The site considered here, on a Vibrio catalase, poses a problem of mixed chemistry. Its helices present leucines, a methionine and aromatic rings alongside acidic and polar groups, so a binder has to cover greasy surface without burying charges that have no partner. Our starting point is a helical minibinder of 94 residues.

Target sequence: MKEDPQFKAVQTQLVGSVQQKAISNPRNFYQAGVLYRSLNEQDKQDLITNLAGDLNKVTDKEIKATMVSHFYRADKDYGTRLARATNTDLKQVAKLAAM

Starting binder: DEDEEEEEEEEKAIRRLEVLGSISINMARRGPPKARKAFLAVILGFMAEIMEYIDDDSPEAREIVRSIVKELLAIVKNEGLRKDIKDNFKEWLQ

Modelled complex:
Amino acid sequence: MKEDPQFKAVQTQLVGSVQQKAISNPRNFYQAGVLYRSLNEQDKQDLITNLAGDLNKVTDKEIKATMVSHFYRADKDYGTRLARATNTDLKQVAKLAAM
Amino acid sequence: DEDEEEEEEEEKAIRRLEVLGSISINMARRGPPKARKAFLAVILGFMAEIMEYIDDDSPEAREIVRSIVKELLAIVKNEGLRKDIKDNFKEWLQ
């Protein structure tokens, strides 16, 4: 039996710097993106509808755009749908997410 | 000048925490069960990033963080996830 050193090295690097679950390392938006992409289309639509309903209560446009930008950092489709559903400027969202 | 700019950023961060708290309660209760992890992961990451702009002994921010965590823990049933949430924010909760 032979272990693949490349697989272990990559796994160790990722786990070593993020040995906690995604929730244990809350700055890891990659995991949120993976979870979003695992949803079927209906669940994605339901998620966006519910989240937009709450975000549309936010009157400060800068705060709303900043909040949407974090979902965009998790996944472009996540943030794009949310920006559309909240009438938030997608160019601004993408700019904030790149920061 | 720099002190004023830092205070403005801290106030903005506190307002973002308030909005985040309101959304967290609603999404945790109404979101599809399969989507909860995708939501929670973004919310916790957002909290961690916002809190970089807030003095860790701010009474207002501590109160908001306690409120958010309390509401999330009322909804999250998995003991491992509950412990992870508490551990991530323990310095802010005490």

All structures here are predicted, and every effect comes from a computed assessment of the interface, not from an experiment. Each candidate adds mutations to the best binder so far, the incumbent, and is compared with it.

Q: What happens when the starting binder takes M27I, F39M, E52D and N88Q?

A: The candidate ranks lower. Originally, binder M27 rests on target N50 and L51, F39 grazes target L51 and Y78, E52 pairs with target R27, and N88 hydrogen-bonds to the backbone of target I23. The candidate has no reliable pose, so we cannot tell which contacts survive.

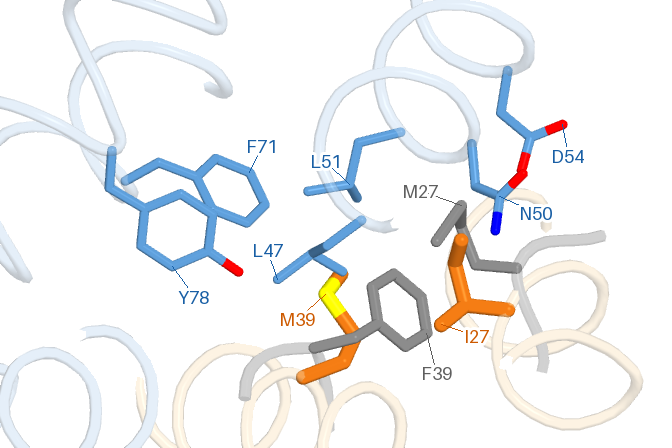
M27I and F39M near target N50, L51 and Y78, with old side chains gray, new ones orange and target residues blue. These views use one predicted model apiece and draw its polar contacts as dashes; the text goes by what most predictions agree on, which may be fewer bonds.

Q: How do V19I, N26V, R30S and E52I fare?

A: They are predicted to weaken binding sharply. Binder V19 lies against target V58 and M67, while N26 and R30 engage target D54 through a hydrogen bond and a salt bridge. No trustworthy pose emerges, but stripping the polar partners from both target D54 and R27 is a plausible cost.

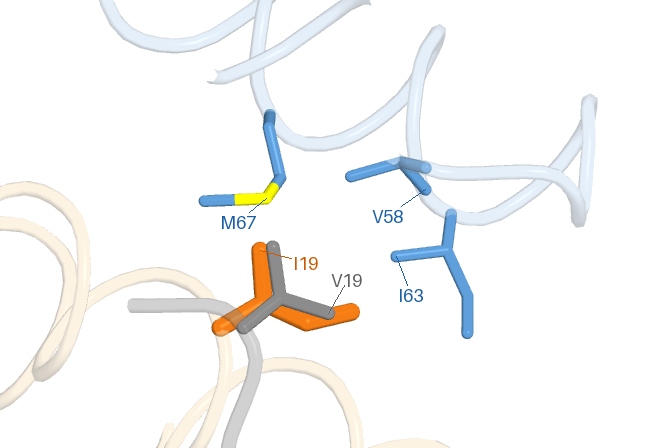
V19I, overlaid on the incumbent's pose, near target V58, I63 and M67.

Q: What about N26R, L44I, E52Y and L81Y?

A: This set scores below the incumbent. It alters the binder's hydrogen bond to target D54, its salt bridge to target R27, and two leucines touching target I23. Arginine could in principle pair with the aspartate, but the placement is too uncertain to say.

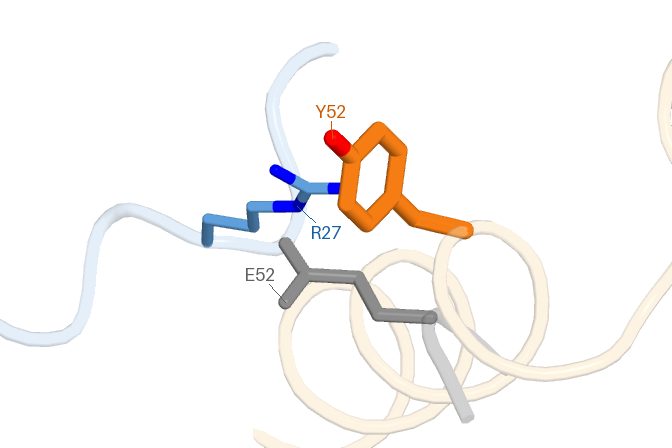
E52Y, overlaid on the incumbent's pose, beside target R27.

Q: What does L44E do alone?

A: It is computed to be strongly unfavorable. Binder L44, on helix 2, covers target I23 and P26. A carboxylate probably suits that nonpolar patch poorly, and no dependable alternative pose appears.

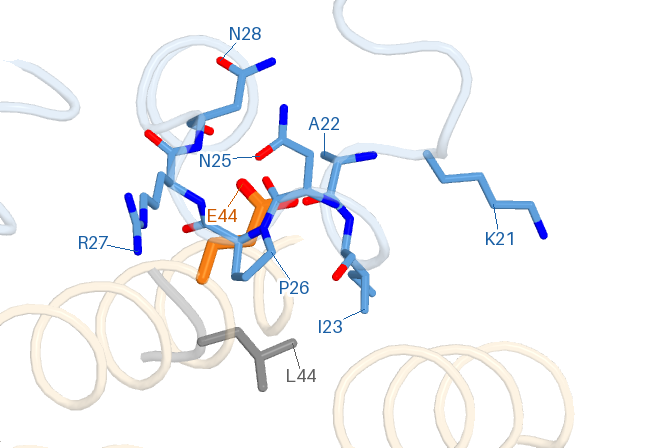
L44E, overlaid on the incumbent's pose, near target I23, P26 and N28.

Q: How does the binder respond to M27F, A41V, L44F and E52A?

A: The candidate ranks lower, with its placement unresolved. Larger or bulkier hydrophobes now occupy binder positions that faced target L51, A32 and P26, and alanine cannot keep the salt bridge to target R27. Either crowding or the lost charge could be responsible.

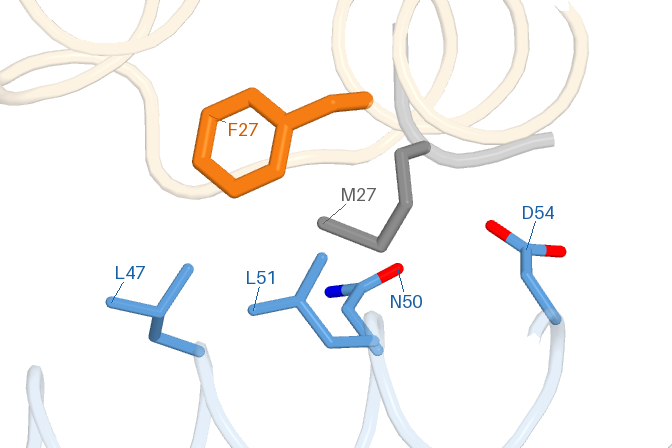
M27F near target L47, N50, L51 and D54.

Q: And L44I by itself?

A: It is predicted to diminish binding. Isoleucine is about as greasy as leucine but branches closer to the backbone. Without a credible pose we can only infer that shape matters where the starting binder meets target I23 and P26.

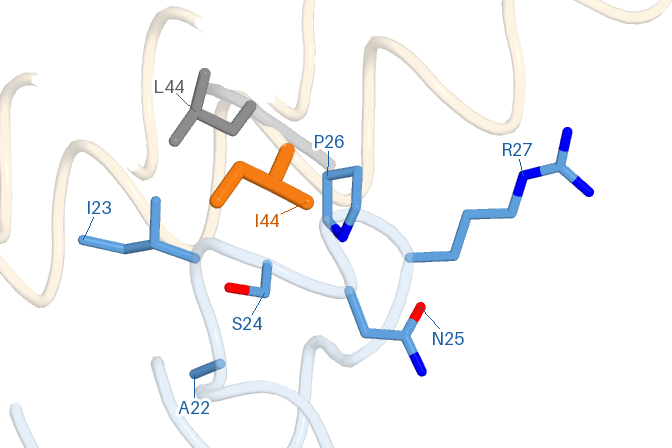
L44I, overlaid on the incumbent's pose, near target I23 and P26.

Q: Where do L20V, K34I, E52L and L81I land?

A: They score below the incumbent and yield no reliable pose. Binder L20 touches target M67, L81 touches target I23, and K34 only brushes target L39 and D43. Every candidate so far that replaces binder E52, the partner of target R27, ranks lower, though none changes it alone.

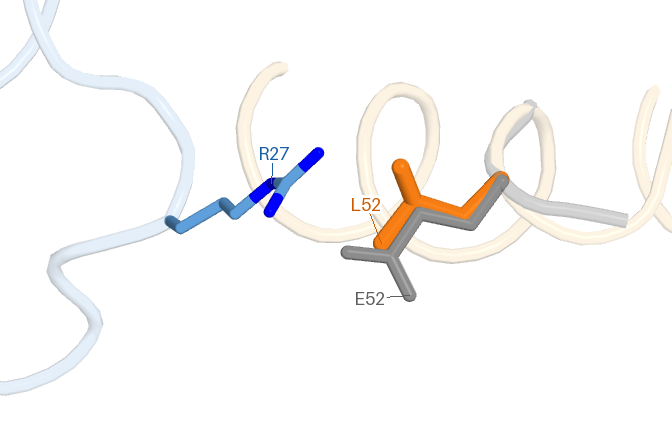
E52L, overlaid on the incumbent's pose, beside target R27.

Q: What comes of S22R, A41N, L44E and G45M?

A: This candidate ranks far higher and becomes the incumbent. The binder shifts. Its G45 offered only a backbone hydrogen bond to target P26, whereas M45 reaches target F29, A32, H70 and F71. Binder E44 now meets target N28, with a hydrogen bond involving backbone, N41 moves from target A32 to L35, and R22 just reaches target D54. Contacts with target Y36, D46 and L47 are lost.

A flexible methionine among aromatic rings is an attractive explanation, but these mutations share the credit. Notice that L44E, so costly alone, is accommodated in this new setting.

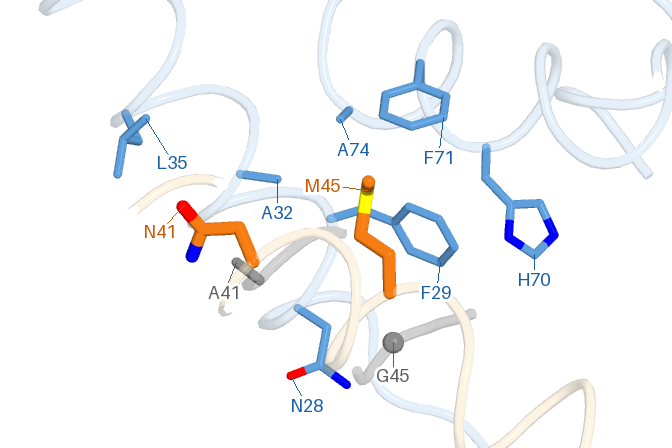
G45M and A41N near target F29, A32, L35, H70 and F71.

Q: What is the effect of A38Q?

A: It is predicted to strengthen binding and is carried forward. Binder A38 only skimmed target L35 and L47. With another shift in pose, glutamine lies against target A32, L35 and Y78, hydrogen-bonding to the A32 backbone and to Y78. The longer side chain seems to fill available space while finding partners for its amide.

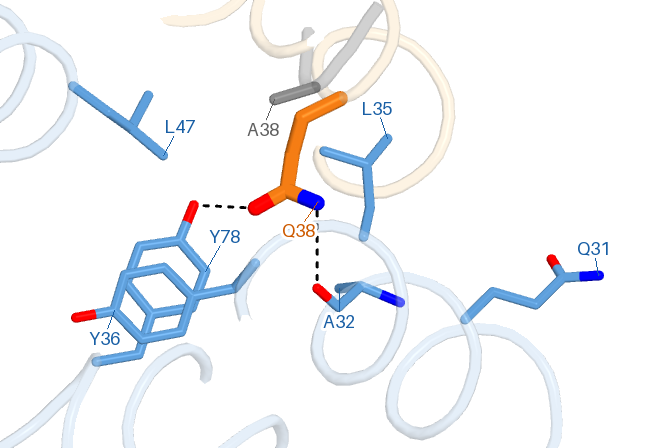
A38Q among target A32, L35 and Y78.

Q: How do D3E, R15A, R16L and K37I compare?

A: Together they are computed to be unfavorable. Binder A15 largely lets go of target I63, which R15 had covered. However, L16 keeps target I63 and adds M67, I37 settles against target L35, and position 3 stays out of contact. With these gains, the contacts do not clearly explain the drop.

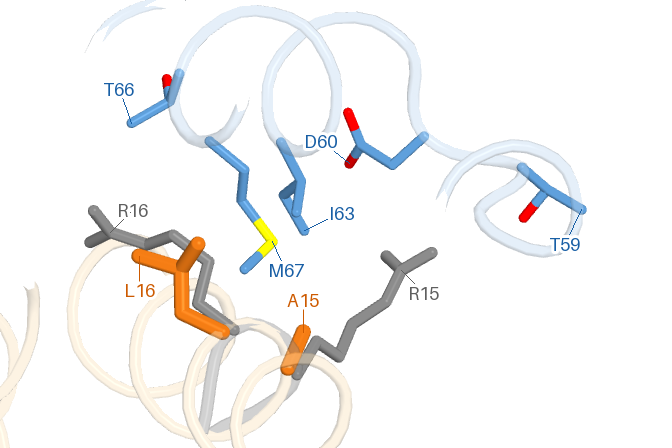
R16L and R15A near target I63, T66 and M67.

Q: What follows from R15L, I23T, E44D and M45I?

A: The candidate scores far below the incumbent, and the pose moves. Binder L15 still touches target I63, but T23 loses target L51 and D44 gives up target N28 for A32. Binder I45 retains target A32 and F71 while losing N28, F29 and H70. Shorter reach at several positions may be the problem.

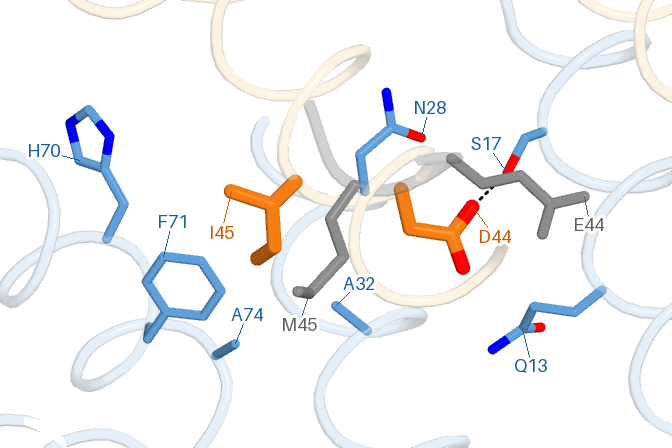
M45I and E44D near target N28, A32, H70 and F71.

Q: What does Q38M change?

A: The ranking is essentially unchanged, so glutamine stays. Methionine gives up the hydrogen bonds to target A32 and Y78 and instead nestles against target L35, Y36, L39 and L47. Apparently nonpolar contact can substitute for polar bonding at this binder position.

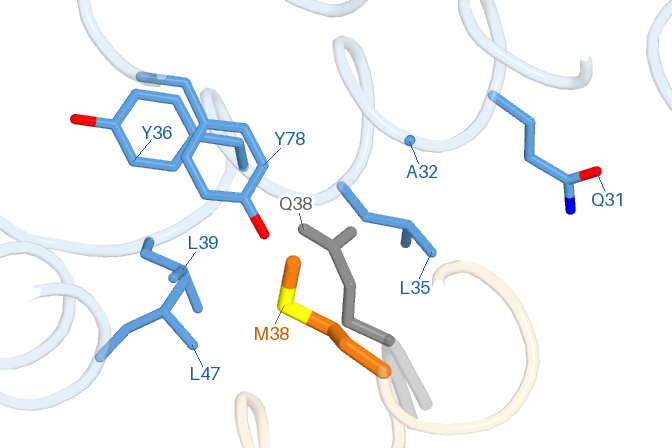
Q38M near target L35, Y36, L39, L47 and Y78.

Q: How about R15E, V19A, M45I and E91A?

A: A large loss of binding is predicted. In a shifted pose, binder A19 keeps target M67 but not V58, and I45 loses target N28 and H70. Binder E15 still touches target I63, and position 91 remains off the interface. Thinner packing from both helices is a likely contributor.

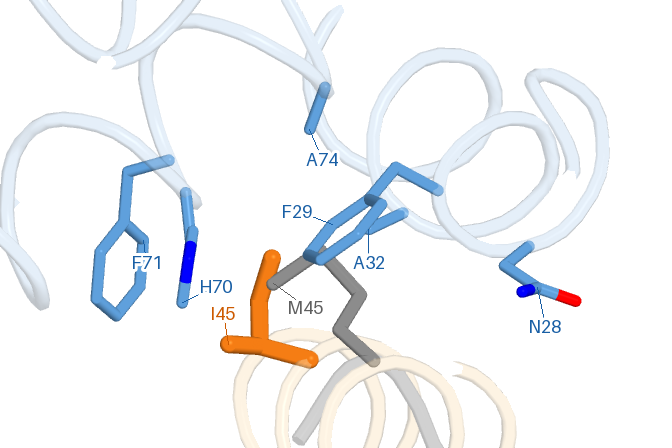
M45I near target F29, A32, H70 and F71.

Q: What results from L20M, M27A, R30M and M45K?

A: The candidate ranks far lower, with no convincing pose. Binder L20 and R30 had only glancing contacts, but M27 covered target L47 and L51, and M45 sat among the target's aromatic rings. Truncating one methionine and replacing the other with a charge could each be costly.

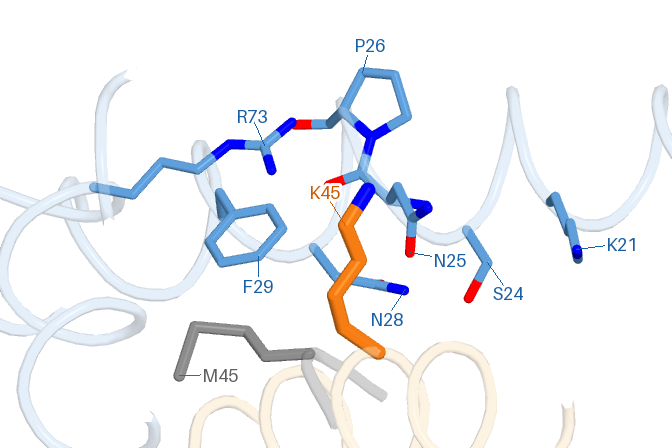
M45K, overlaid on the incumbent's pose, near target P26, N28 and F29.

Q: What do V19K, R30K, A35P and K37R do?

A: They are computed to be highly unfavorable, and the binder cannot be placed with confidence. Binder R30 and K37 were marginal contacts. Lysine at 19 brings charge to the site facing target V58 and M67, while proline at 35 might distort helix 2 beside target L39.

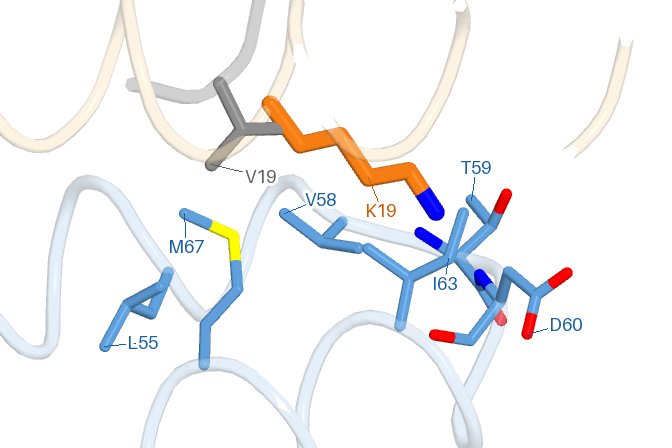
V19K, overlaid on the incumbent's pose, near target V58, I63 and M67.

Q: How does I25V perform?

A: It scores about level with the incumbent and is not kept. Neither side chain at this helix 1 position makes a lasting target contact, which fits the neutral result.

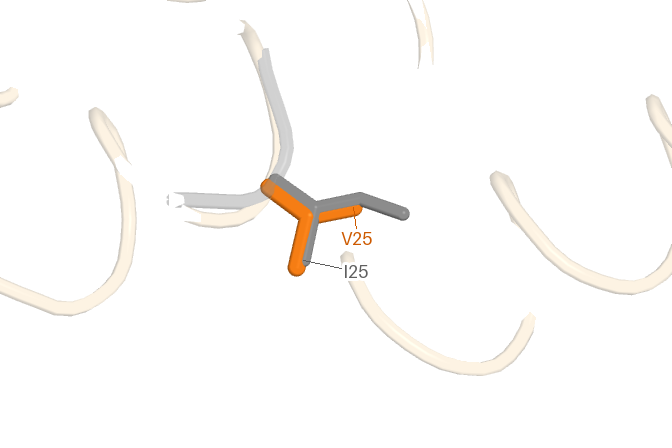
I25V, with no target residue close enough to draw.

Q: What is the outcome of R15E, R30N, Q38E and M45I?

A: They are predicted to diminish binding greatly. The pose shifts, with binder E15 near target D60, where like charges should repel. Binder E38 keeps target L35 but loses glutamine's hydrogen bonds, and I45 loses target A32, H70 and F71. A new hydrogen bond involving backbone, between binder N30 and target N50, evidently does not compensate.

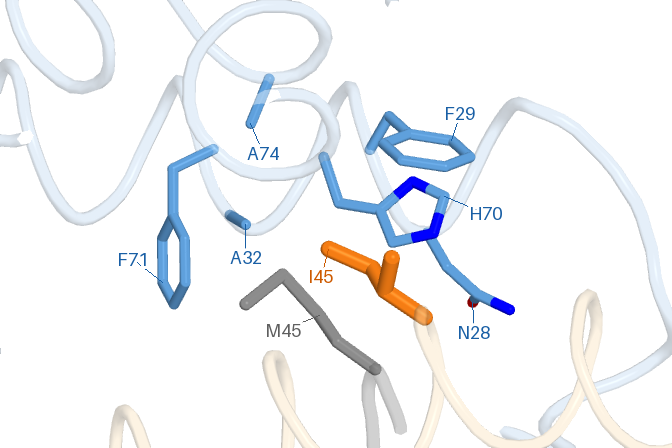
M45I near target N28, F29, H70 and F71.

Q: How do E2P, K34A, A48P and E49D turn out?

A: They are predicted to boost binding, making this the new incumbent. Binder K34 had contacted target S38 and L39, hydrogen-bonding to the S38 backbone, whereas A34 only grazes target L35, L39 and D43. Binder P48 and D49 lightly touch target S24 and H70, respectively, and P2 makes no steady contact. These contacts do not explain the gain.

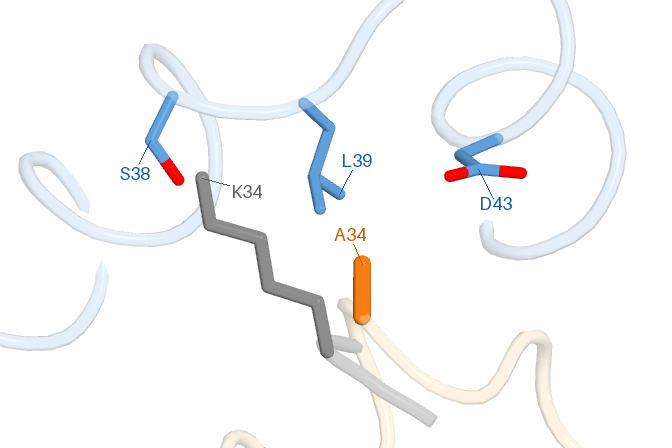
K34A near target S38, L39 and D43.

Q: What happens with R22Q, I23L, N41Q and F46L?

A: The candidate ranks lower. Binder L23 adds target D54 and F71, but Q22 loosens its contact with target D54, Q41 trades target Q31 and A32 for L35, and L46 loses target M67. Binder Q38 also loses its hold on target A32, so the cost may be spread across several positions.

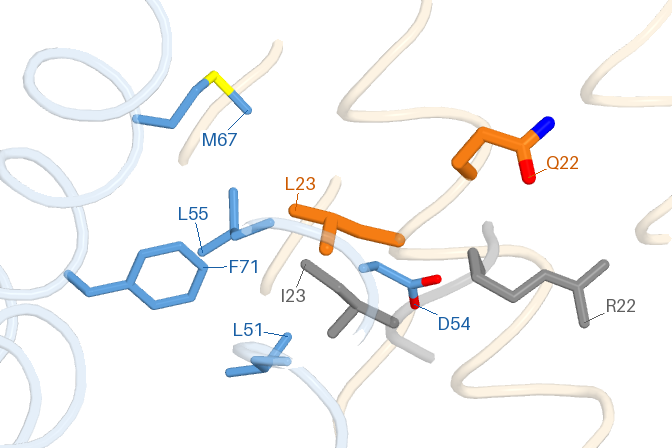
I23L and R22Q near target L51, D54, L55 and F71.

The best design overall therefore carries S22R, A41N, L44E and G45M, then A38Q, then E2P, K34A, A48P and E49D. It ranks far above the starting binder, and its interface is predicted with confidence.

Final binder: DPDEEEEEEEEKAIRRLEVLGRISINMARRGPPAARKQFLNVIEMFMPDIMEYIDDDSPEAREIVRSIVKELLAIVKNEGLRKDIKDNFKEWLQ

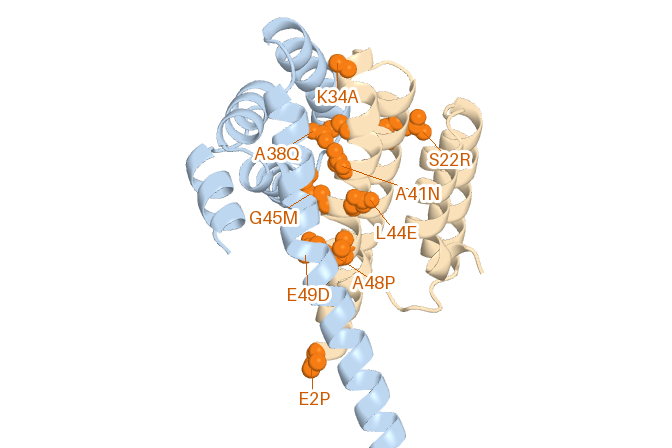
The final complex, with the target pale blue, the binder pale orange and side chains that differ from the start as orange spheres.

What does this target want? The predictions favor a hydrophobic core with polar partners around it. On binder helix 1, V19, I23 and M27 cover target V58, M67, L55, L51 and L47. Binder N26 hydrogen-bonds to target D54, R15 and R16 lie over target I63, and K12 pairs with target E62.

On binder helix 2, V42, M45 and F46 meet the target patch formed by F29, M67, H70 and F71, while N41 and E44 touch target Q31, A32 and N28. Position 38, the one place where a lone mutation is computed to help, suits a long, uncharged side chain, with glutamine and methionine about equal.

The predictions argue against isoleucine or lysine at binder position 45, shrinking or charging position 19, and an acid at position 15 near target D60, although each was tested only alongside other mutations. Position 44 depends on context: the starting pose favors leucine, while the later pose accommodates glutamate beside target N28.